The site on this target, a DUF1566 domain-containing protein from Gammaproteobacteria, poses a problem of mixed chemistry. Aromatic side chains lie beside polar and charged loops, and a binder must cover the former while compensating the latter for the water it displaces.

The target sequence is: MPISIIRPRHLLGLVFISLGLAGCDFYATAPSCLDYFEPGDRSGFITDDNGLAKQTATDTLWYRCAAGQRFSGARCQGDPTKLDWDGAMAYAQEFAEKSGKAWRIANNEEMQSIQQSACQSPSVNPNVFKGIEVNNYWTSSETWSHDSLRCSTYLFQGTMYCRQARNTELPFLLVLDRKG

The starting design, a helical minibinder of 93 residues, is: GYPYLDELAATLRRHGGPLTLEAARRIFFSMANRHHSPGVEKLKRQFDEEIRLLREDGFNNSDEDQADLYPLLHQMAHALDQVVAEDERRRRQ

Folding the sequences together gives this model.
Amino acid sequence: MPISIIRPRHLLGLVFISLGLAGCDFYATAPSCLDYFEPGDRSGFITDDNGLAKQTATDTLWYRCAAGQRFSGARCQGDPTKLDWDGAMAYAQEFAEKSGKAWRIANNEEMQSIQQSACQSPSVNPNVFKGIEVNNYWTSSETWSHDSLRCSTYLFQGTMYCRQARNTELPFLLVLDRKG
Amino acid sequence: GYPYLDELAATLRRHGGPLTLEAARRIFFSMANRHHSPGVEKLKRQFDEEIRLLREDGFNNSDEDQADLYPLLHQMAHALDQVVAEDERRRRQ
């Protein structure tokens, strides 16, 4: 049959694109992550009130807001900055320079590591990453087959998509390298 | 909810055959063409730019290539739901 499962791009734990079978392929029926997590449940992360979250499995430091938002009052204030890929990379470089800290855009592996398998829309822990808009989010990964395409993560279900038009204006998440 | 995501799911179940670029465009535009706002027109241009780039990237009828169309359609239908909802809120202000 012409419809098949695409396992390399959908990562594990998904019955996505079991397109020969009704009911499980395109729409996961998982609840919203906004409803899934008990208040205060920050499983897998240690957070602070300055907008940082440390991922306990990897010690990766995350900004808890989309780039361009300000963490204040336990919430992410303002609108996320949406830039094309080149603009997003330049934004992160400028952010690092102004702060004196080694900020950068998260790569594919890092973005995948924060995705939730039991909930969606957005597919991240909302007690850690505050007010996240469901959208495609740029990654910094260089695994692309065409110069005008780059990788993003779609935070409805955490789908990695490496055929994203490079000139699309998208939000992005920032990580901090402690050694920088 | 997400009425256009729900419609997309139903449409894909009825489609049954290979999901070509032309079919994916037809499916998205059948929903988007019901609206006439700058936000929706931007989404239509964004979709066509993605299709153009897929063709330049050598998109063919392989199962792997066709599977890329599902996340593209999903994200665009969800964006359509958001833009239409935002347009409706702005009319009330």

At the outset, the binder's third helix lies against the target loops bearing His146 and Arg163. Its fourth helix crosses target Tyr154 and Tyr161, and its first helix reaches target Phe26 and Tyr27. All structures and outcomes here are computed, and none rests on a binding measurement. Each trial applies script-chosen mutations to the best design so far, called the current lead.

## Trial 1: Position 65

Binder aspartate 65, in the fourth helix, forms a salt bridge with target Arg163 and is mutated to leucine. Set against the current lead, the variant is predicted to bind worse.

Leu65 finds no lasting partner, and the binder shifts on the site. A hydrocarbon side chain cannot answer the arginine's positive charge, which probably accounts for the loss.

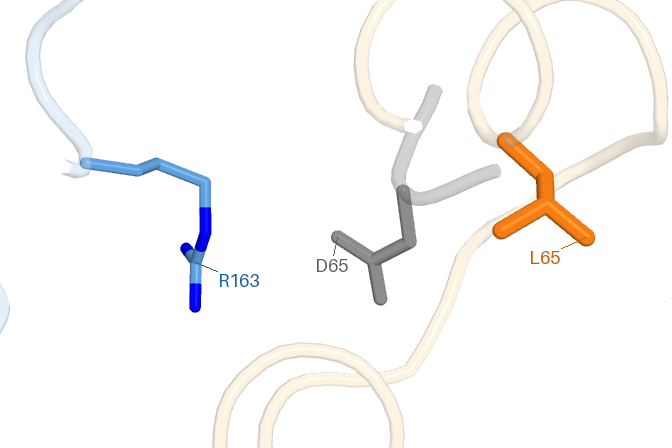
Aspartate 65 to leucine beside target Arg163, with the old side chain in gray, the new one in orange and the target residue in blue. Dashes in these pictures mark polar contacts in a single prediction; the description keeps to bonds found in a majority of the models.

## Trial 2: Positions 57 and 64

The mutations are aspartate 57 to valine, in the third helix, and glutamate 64 to isoleucine, in the fourth. The aspartate hydrogen-bonds to target Ser145, rests against His146 and Leu149, and pairs with Arg163; the glutamate pairs with target Arg9. Predicted binding strength seems level with the current lead, which stays.

Val57 keeps only the packing against target His146 and Leu149, and Ile64 disengages. The binder shifts and gains contacts with target Phe156 and Tyr161, perhaps offsetting the lost salt bridges.

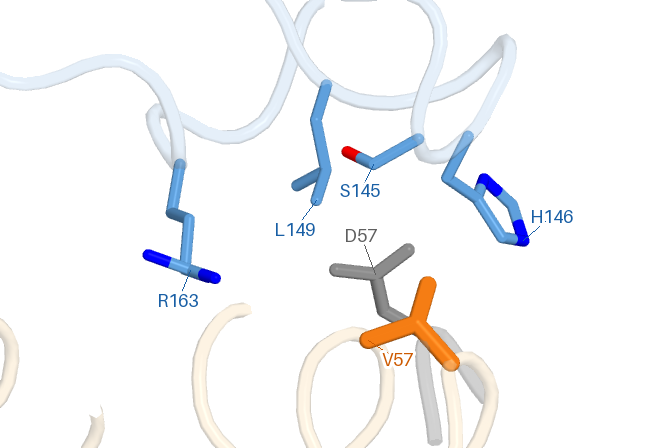
Aspartate 57 to valine, with target Ser145, His146, Leu149 and Arg163.

## Trial 3: Positions 18 and 49

Proline 18 to lysine alters a binder loop residue with no stable target contact. Glutamate 49 to valine alters a third-helix residue that grazes target Ala165 and Asn167. The prediction for this pair is a large regression from the current lead.

Neither new side chain holds the target. The binder moves, and its Glu50 loses contacts with target Tyr161, Gln164 and Ala165. This trial alone cannot assign the damage to either mutation.

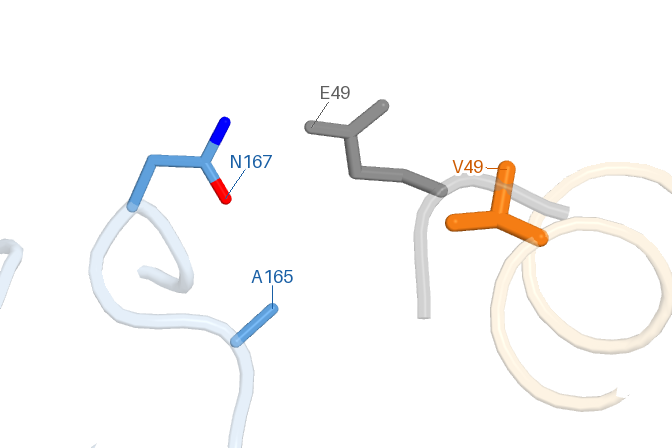
Glutamate 49 to valine, with target Ala165 and Asn167.

## Trial 4: Position 65

Aspartate 65 to asparagine keeps the side chain's shape but removes the charge that pairs with target Arg163. Compared with the current lead, the variant's computed binding is worse.

Asn65 only brushes the arginine. Since both leucine and this close polar analogue fall short, the negative charge is likely what matters.

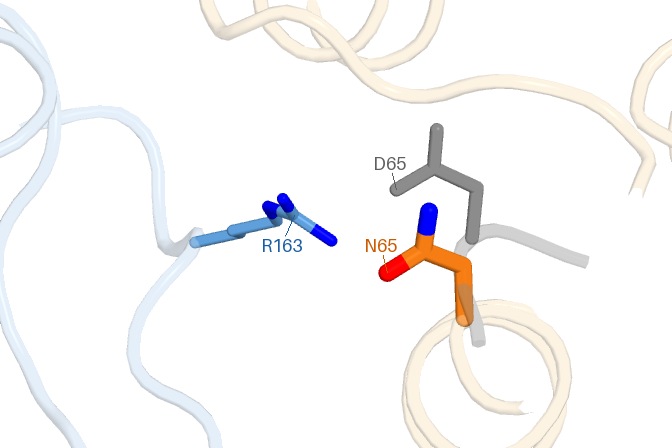
Aspartate 65 to asparagine, with target Arg163.

## Trial 5: Position 72

Binder leucine 72, a fourth-helix residue in marginal contact with target Tyr161, is mutated to threonine. Modelled binding strength appears far lower than for the current lead.

Thr72 gains a hydrogen bond to that tyrosine, so the contacts do not explain the result. Threonine is smaller and less suited to helices than leucine, and may support the binder's own structure poorly.

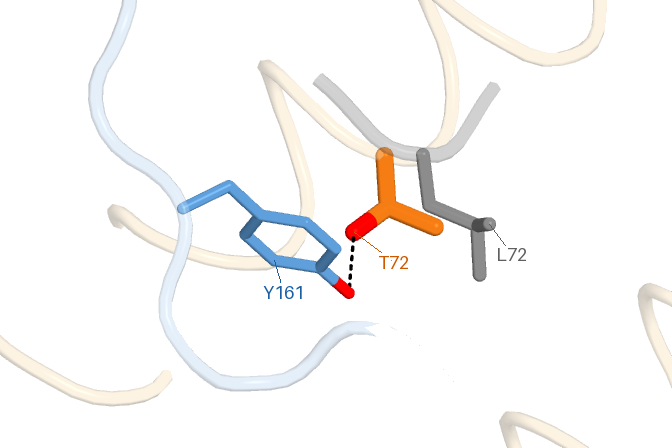
Leucine 72 to threonine, with target Tyr161.

## Trial 6: Position 49

Glutamate 49 to arginine reverses a binder charge at the fringe of target Ala165 and Asn167. The computed result is a regression from the current lead.

Arg49 lies against target Asn167 and hydrogen-bonds to it, but the binder shifts and its Glu50 loses hydrogen bonds to target Tyr161 and the Ala165 backbone. The new peripheral bond seems to come at the expense of more useful ones.

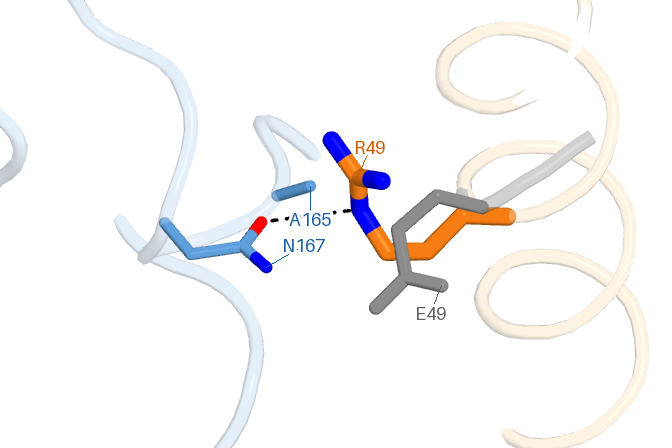
Glutamate 49 to arginine, with target Ala165 and Asn167.

## Trial 7: Positions 49 and 57

Glutamate 49 to aspartate shortens that same fringe residue, while aspartate 57 to leucine removes the partner of target Ser145 and Arg163. Weighed against the current lead, this variant is expected to bind worse.

Asp49 makes no persistent contact. Leu57 still meets target His146 and Leu149 but forms neither polar link, and binder Glu56 loses its hydrogen bond to the histidine. These losses may contribute, though the two mutations cannot be separated.

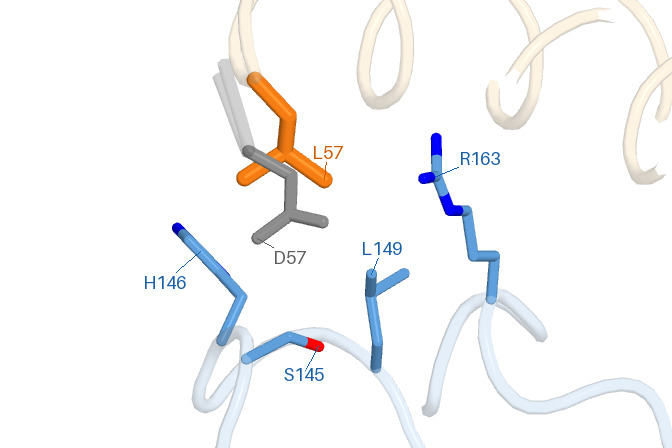
Aspartate 57 to leucine, with target Ser145, His146, Leu149 and Arg163.

## Trial 8: Position 57

Binder aspartate 57, which links target Ser145 and Arg163, is mutated to histidine. Predicted binding strength looks level with the current lead, and the aspartate is retained.

His57 preserves the hydrogen bond to target Ser145 and nestles against that residue, His146 and Leu149. The ring's packing, with new contacts elsewhere, may make up for the missing salt bridge.

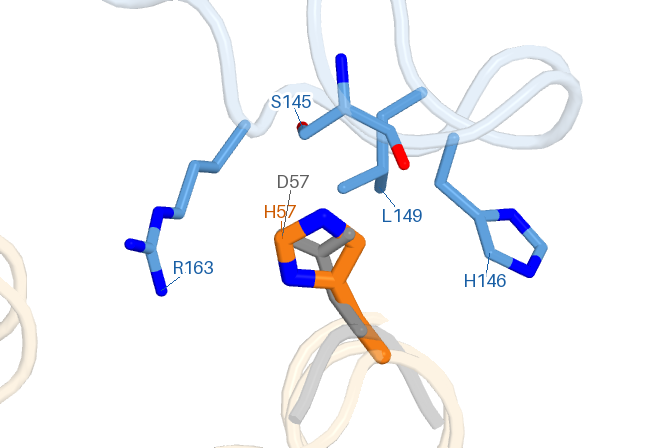
Aspartate 57 to histidine, with target Ser145, His146, Leu149 and Arg163.

## Trial 9: Position 49

Glutamate 49 to valine is now made alone, where the binder skims target Ala165 and Asn167. The prediction is an improvement on the current lead, and the mutation is carried forward.

Val49 touches the same residues just as lightly. The gains lie elsewhere: binder Tyr2, Leu12 and Leu72 meet target Phe156, Tyr27 and Tyr161, respectively, which suggests an indirect effect on seating. The loss in trial 3 now points to binder Lys18, alone or in combination with the valine.

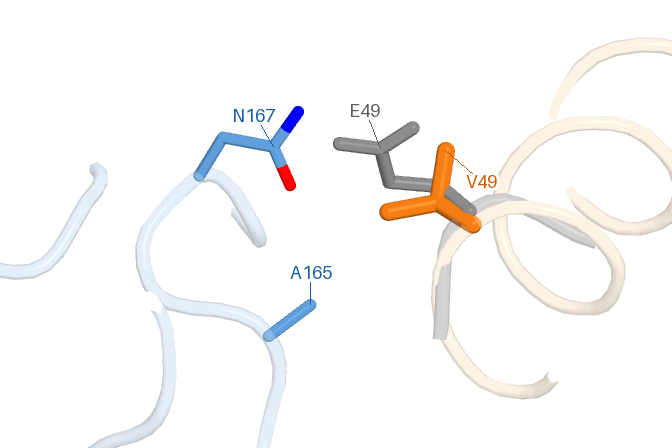
Glutamate 49 to valine, with target Ala165 and Asn167.

## Trial 10: Positions 70 and 75

The fourth helix receives tyrosine 70 to alanine and glutamine 75 to methionine. In the current lead, the tyrosine rests on target Phe26, and the glutamine on target Asn136, Tyr154 and Tyr161. The variant's modelled binding is judged better, and both mutations are kept.

Ala70 scarcely reaches the phenylalanine, while Met75 retains all three of the glutamine's neighbours. A flexible, nonpolar thioether plausibly suits two aromatic rings better than an amide does, but neither mutation can be credited alone.

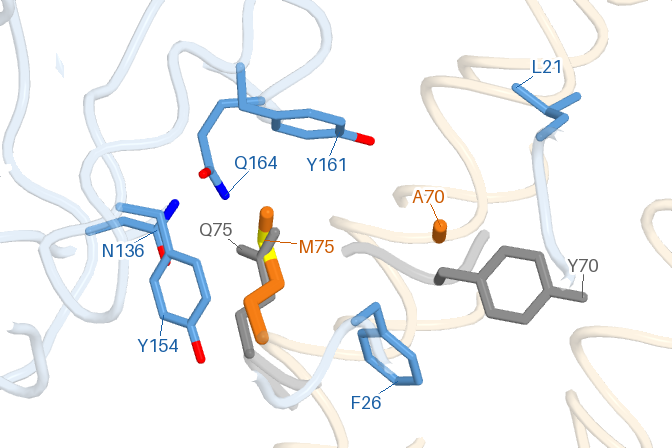
Glutamine 75 to methionine and tyrosine 70 to alanine, with target Phe26, Asn136, Tyr154 and Tyr161.

## Trial 11: Positions 57 and 72

Aspartate 57 to leucine is combined with leucine 72 to isoleucine. The aspartate bonds to target Ser145 and Arg163, and the original leucine lightly touches target Tyr161. Computed binding strength seems far lower than for the current lead.

Ile72 sits more firmly on the tyrosine, but Leu57 forfeits both polar links, and the first helix loses contacts with target Phe26. Either mutation could be responsible. Isoleucine, like threonine, branches close to the backbone, a shape that position 72 may tolerate poorly.

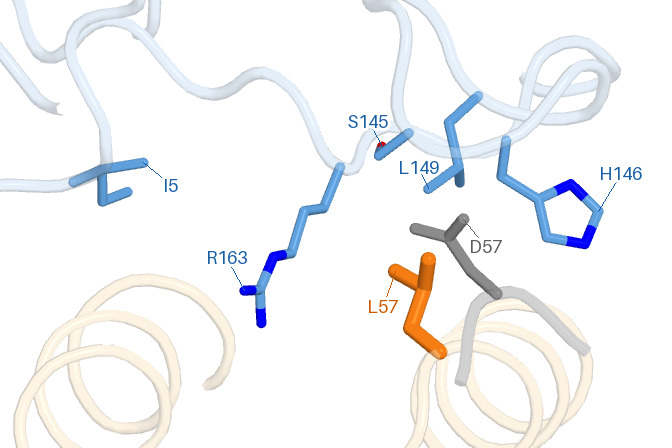
Aspartate 57 to leucine, with target Ser145, His146, Leu149 and Arg163.

## Trial 12: Positions 50 and 75

Glutamate 50 to methionine accompanies the reversion of methionine 75 to glutamine. The glutamate, in the third helix, hydrogen-bonds to target Gln164 and the Ala165 backbone; binder Met75 covers target Asn136, Tyr154 and Tyr161. The pair is predicted to be a large step back from the current lead.

Met50 loses both hydrogen bonds. Gln75 gains one to target Asn136 but leaves Tyr161. Lost anchoring at the loop and reduced aromatic packing are both plausible causes.

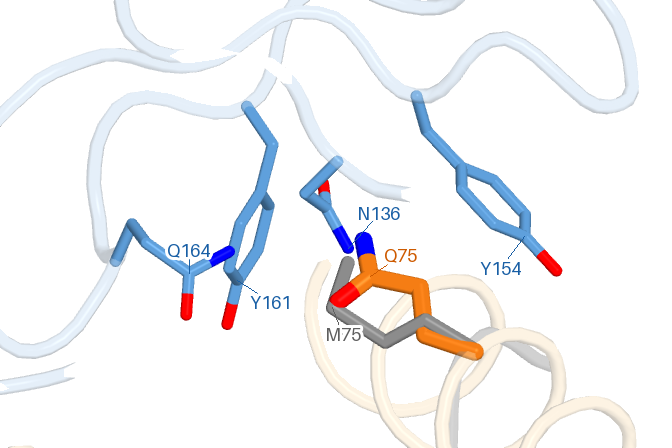
Methionine 75 to glutamine, with target Asn136, Tyr154, Tyr161 and Gln164.

## Trial 13: Position 12

Binder leucine 12, which leans from the first helix onto target Phe26, is mutated to phenylalanine. Predicted binding is judged equivalent to that of the current lead, so the leucine stays.

Phe12 contacts target Gly20 and Tyr27 instead. The larger ring apparently exchanges one patch of surface for another without net benefit.

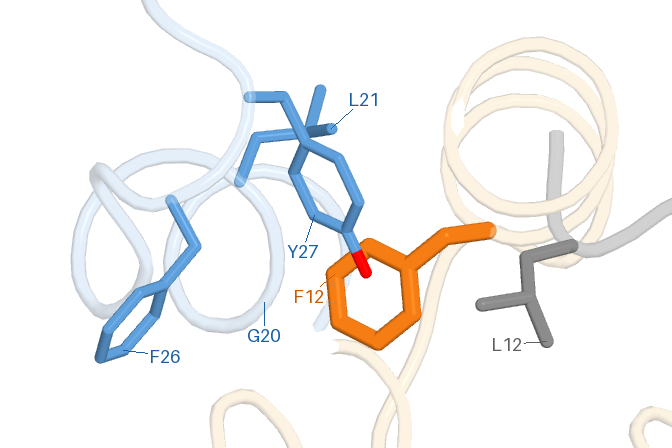
Leucine 12 to phenylalanine, with target Gly20, Leu21, Phe26 and Tyr27.

## Trial 14: Position 71

Proline 71 to leucine changes a fourth-helix residue lying on target Thr159 and Tyr161. Modelled binding strength appears higher than for the current lead, and this variant takes its place.

Leu71 keeps both contacts and also reaches target Tyr154. The binder shifts, giving up some contacts with target Phe26 and Tyr27. Leucine probably fills the space by the strand tyrosines more fully, and it restores a backbone NH that may steady the helix.

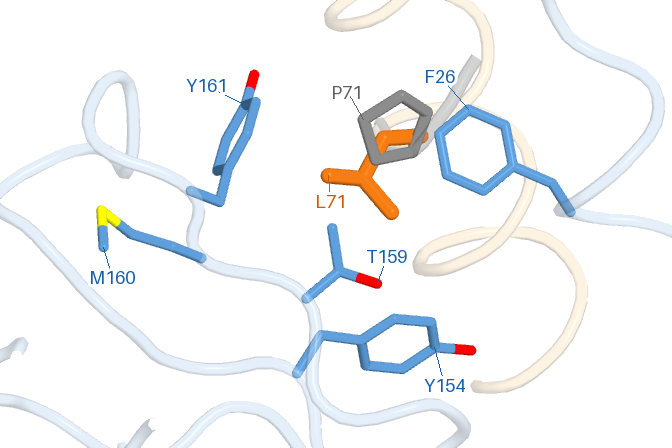
Proline 71 to leucine, with target Tyr154, Thr159 and Tyr161.

## Trial 15: Position 9

Binder alanine 9, in the first helix and just within reach of target Tyr27, is mutated to glycine. The prediction shows essentially no change from the current lead, which is kept.

Gly9 grazes target Phe26, and binder Leu12 regains contact with that ring. The alanine's methyl group seems to contribute little to the interface.

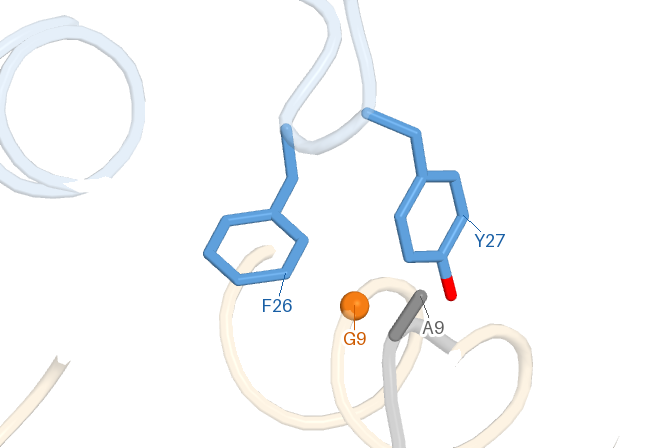
Alanine 9 to glycine, with target Phe26 and Tyr27.

## Trial 16: Positions 70 and 74

The mutations are alanine 70 to isoleucine and histidine 74 to methionine. The alanine now has no regular partner, whereas the histidine sits among target Tyr27, Tyr154 and Phe156 and hydrogen-bonds to Tyr154. Beside the current lead, the variant is predicted to bind far worse.

Both new side chains touch target Phe26. Met74 stays against target Tyr154 but loses the hydrogen bond and the histidine's other two aromatic partners. Losing a ring that both packs and bonds is the likelier cause, although Ile70 may share the blame.

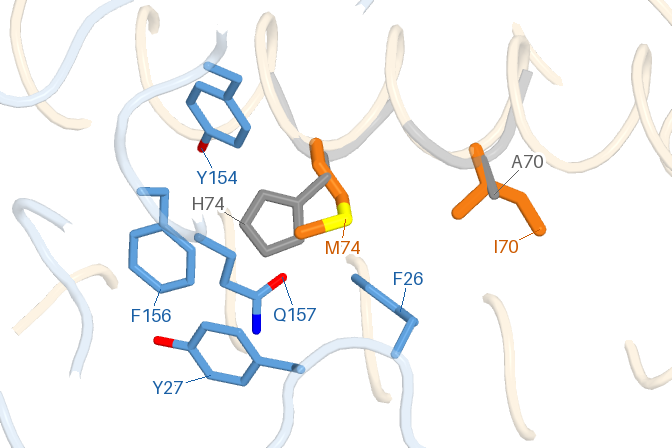
Histidine 74 to methionine and alanine 70 to isoleucine, with target Phe26, Tyr27, Tyr154 and Phe156.

## Trial 17: Position 50

Glutamate 50 to glutamine neutralizes the binder residue that hydrogen-bonds to target Gln164 and the Ala165 backbone. Computed binding strength seems level with the current lead, and the glutamate remains.

Gln50 bonds to the backbone of target Arg163 and Ala165 and lies against Gln164. This position appears to depend more on hydrogen bonding than on charge.

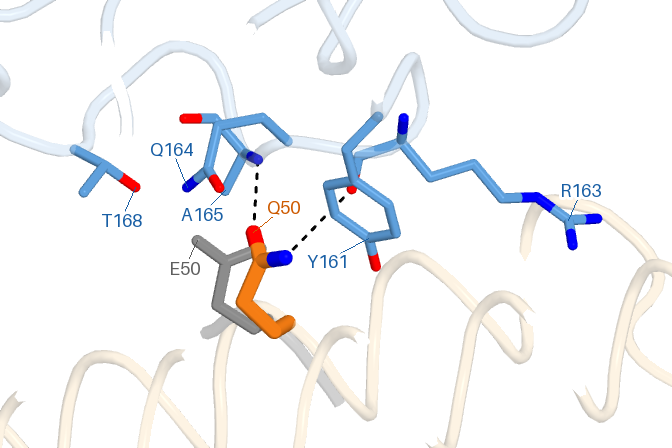
Glutamate 50 to glutamine, with target Arg163, Gln164 and Ala165.

## Trial 18: Positions 57 and 71

Aspartate 57 to asparagine is paired with leucine 71 to isoleucine. The aspartate engages target Ser145 and Arg163, and the leucine covers target Tyr154, Thr159 and Tyr161. The modelled outcome is a regression from the current lead.

Asn57 trades both polar links for a hydrogen bond to target His146, and Ile71 trades target Tyr154 for Phe26. The binder shifts, breaking the salt bridge between its Lys42 and target Glu169. Either substitution may be enough to disturb the fit.

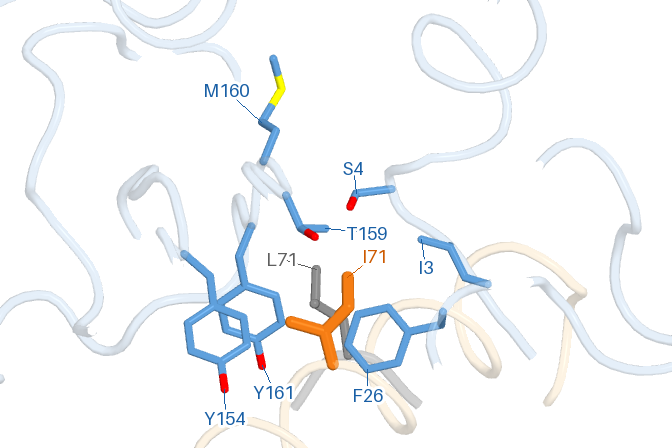
Leucine 71 to isoleucine, with target Phe26, Tyr154, Thr159 and Tyr161.

## The resulting design

The best design overall comes from trial 14. It carries glutamate 49 to valine, tyrosine 70 to alanine, proline 71 to leucine and glutamine 75 to methionine. It is predicted to bind far better than the starting design, and its interface is modelled with confidence.

Its sequence is: GYPYLDELAATLRRHGGPLTLEAARRIFFSMANRHHSPGVEKLKRQFDVEIRLLREDGFNNSDEDQADLALLLHMMAHALDQVVAEDERRRRQ

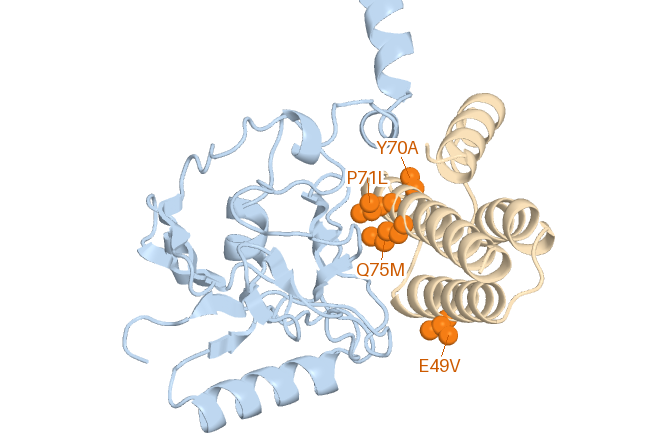
The final complex, with the target in pale blue, the binder in pale orange and the side chains that differ from the start as orange spheres.

## What the target wants

Over target Tyr154 and Tyr161, the predictions favor nonpolar side chains on the binder's fourth helix: leucine at 71 and, on the evidence of paired mutations, methionine at 75 with alanine at 70. Beside them, they favor keeping His74, whose ring combines aromatic packing with a hydrogen bond.

At the target loops, they favor polar partners. Binder position 65 needs a negative charge for target Arg163, which also pairs with binder Asp57 and Asp68. Position 50 accepts glutamate or glutamine to bond with the target backbone, and position 57 accepts aspartate or histidine, with valine tolerated in one combination. At the rim, valine at 49 does better than glutamate or arginine, while the first-helix mutations make little difference.

The predictions argue against neutralizing binder position 65 or placing threonine at 72. Less conclusively, they disfavor lysine at 18, leucine at 57, isoleucine at 71 or 72, and methionine at 50 or 74. An added hydrogen bond is no guarantee of a gain: the favored design covers the aromatic strands while keeping its polar anchors on the loops.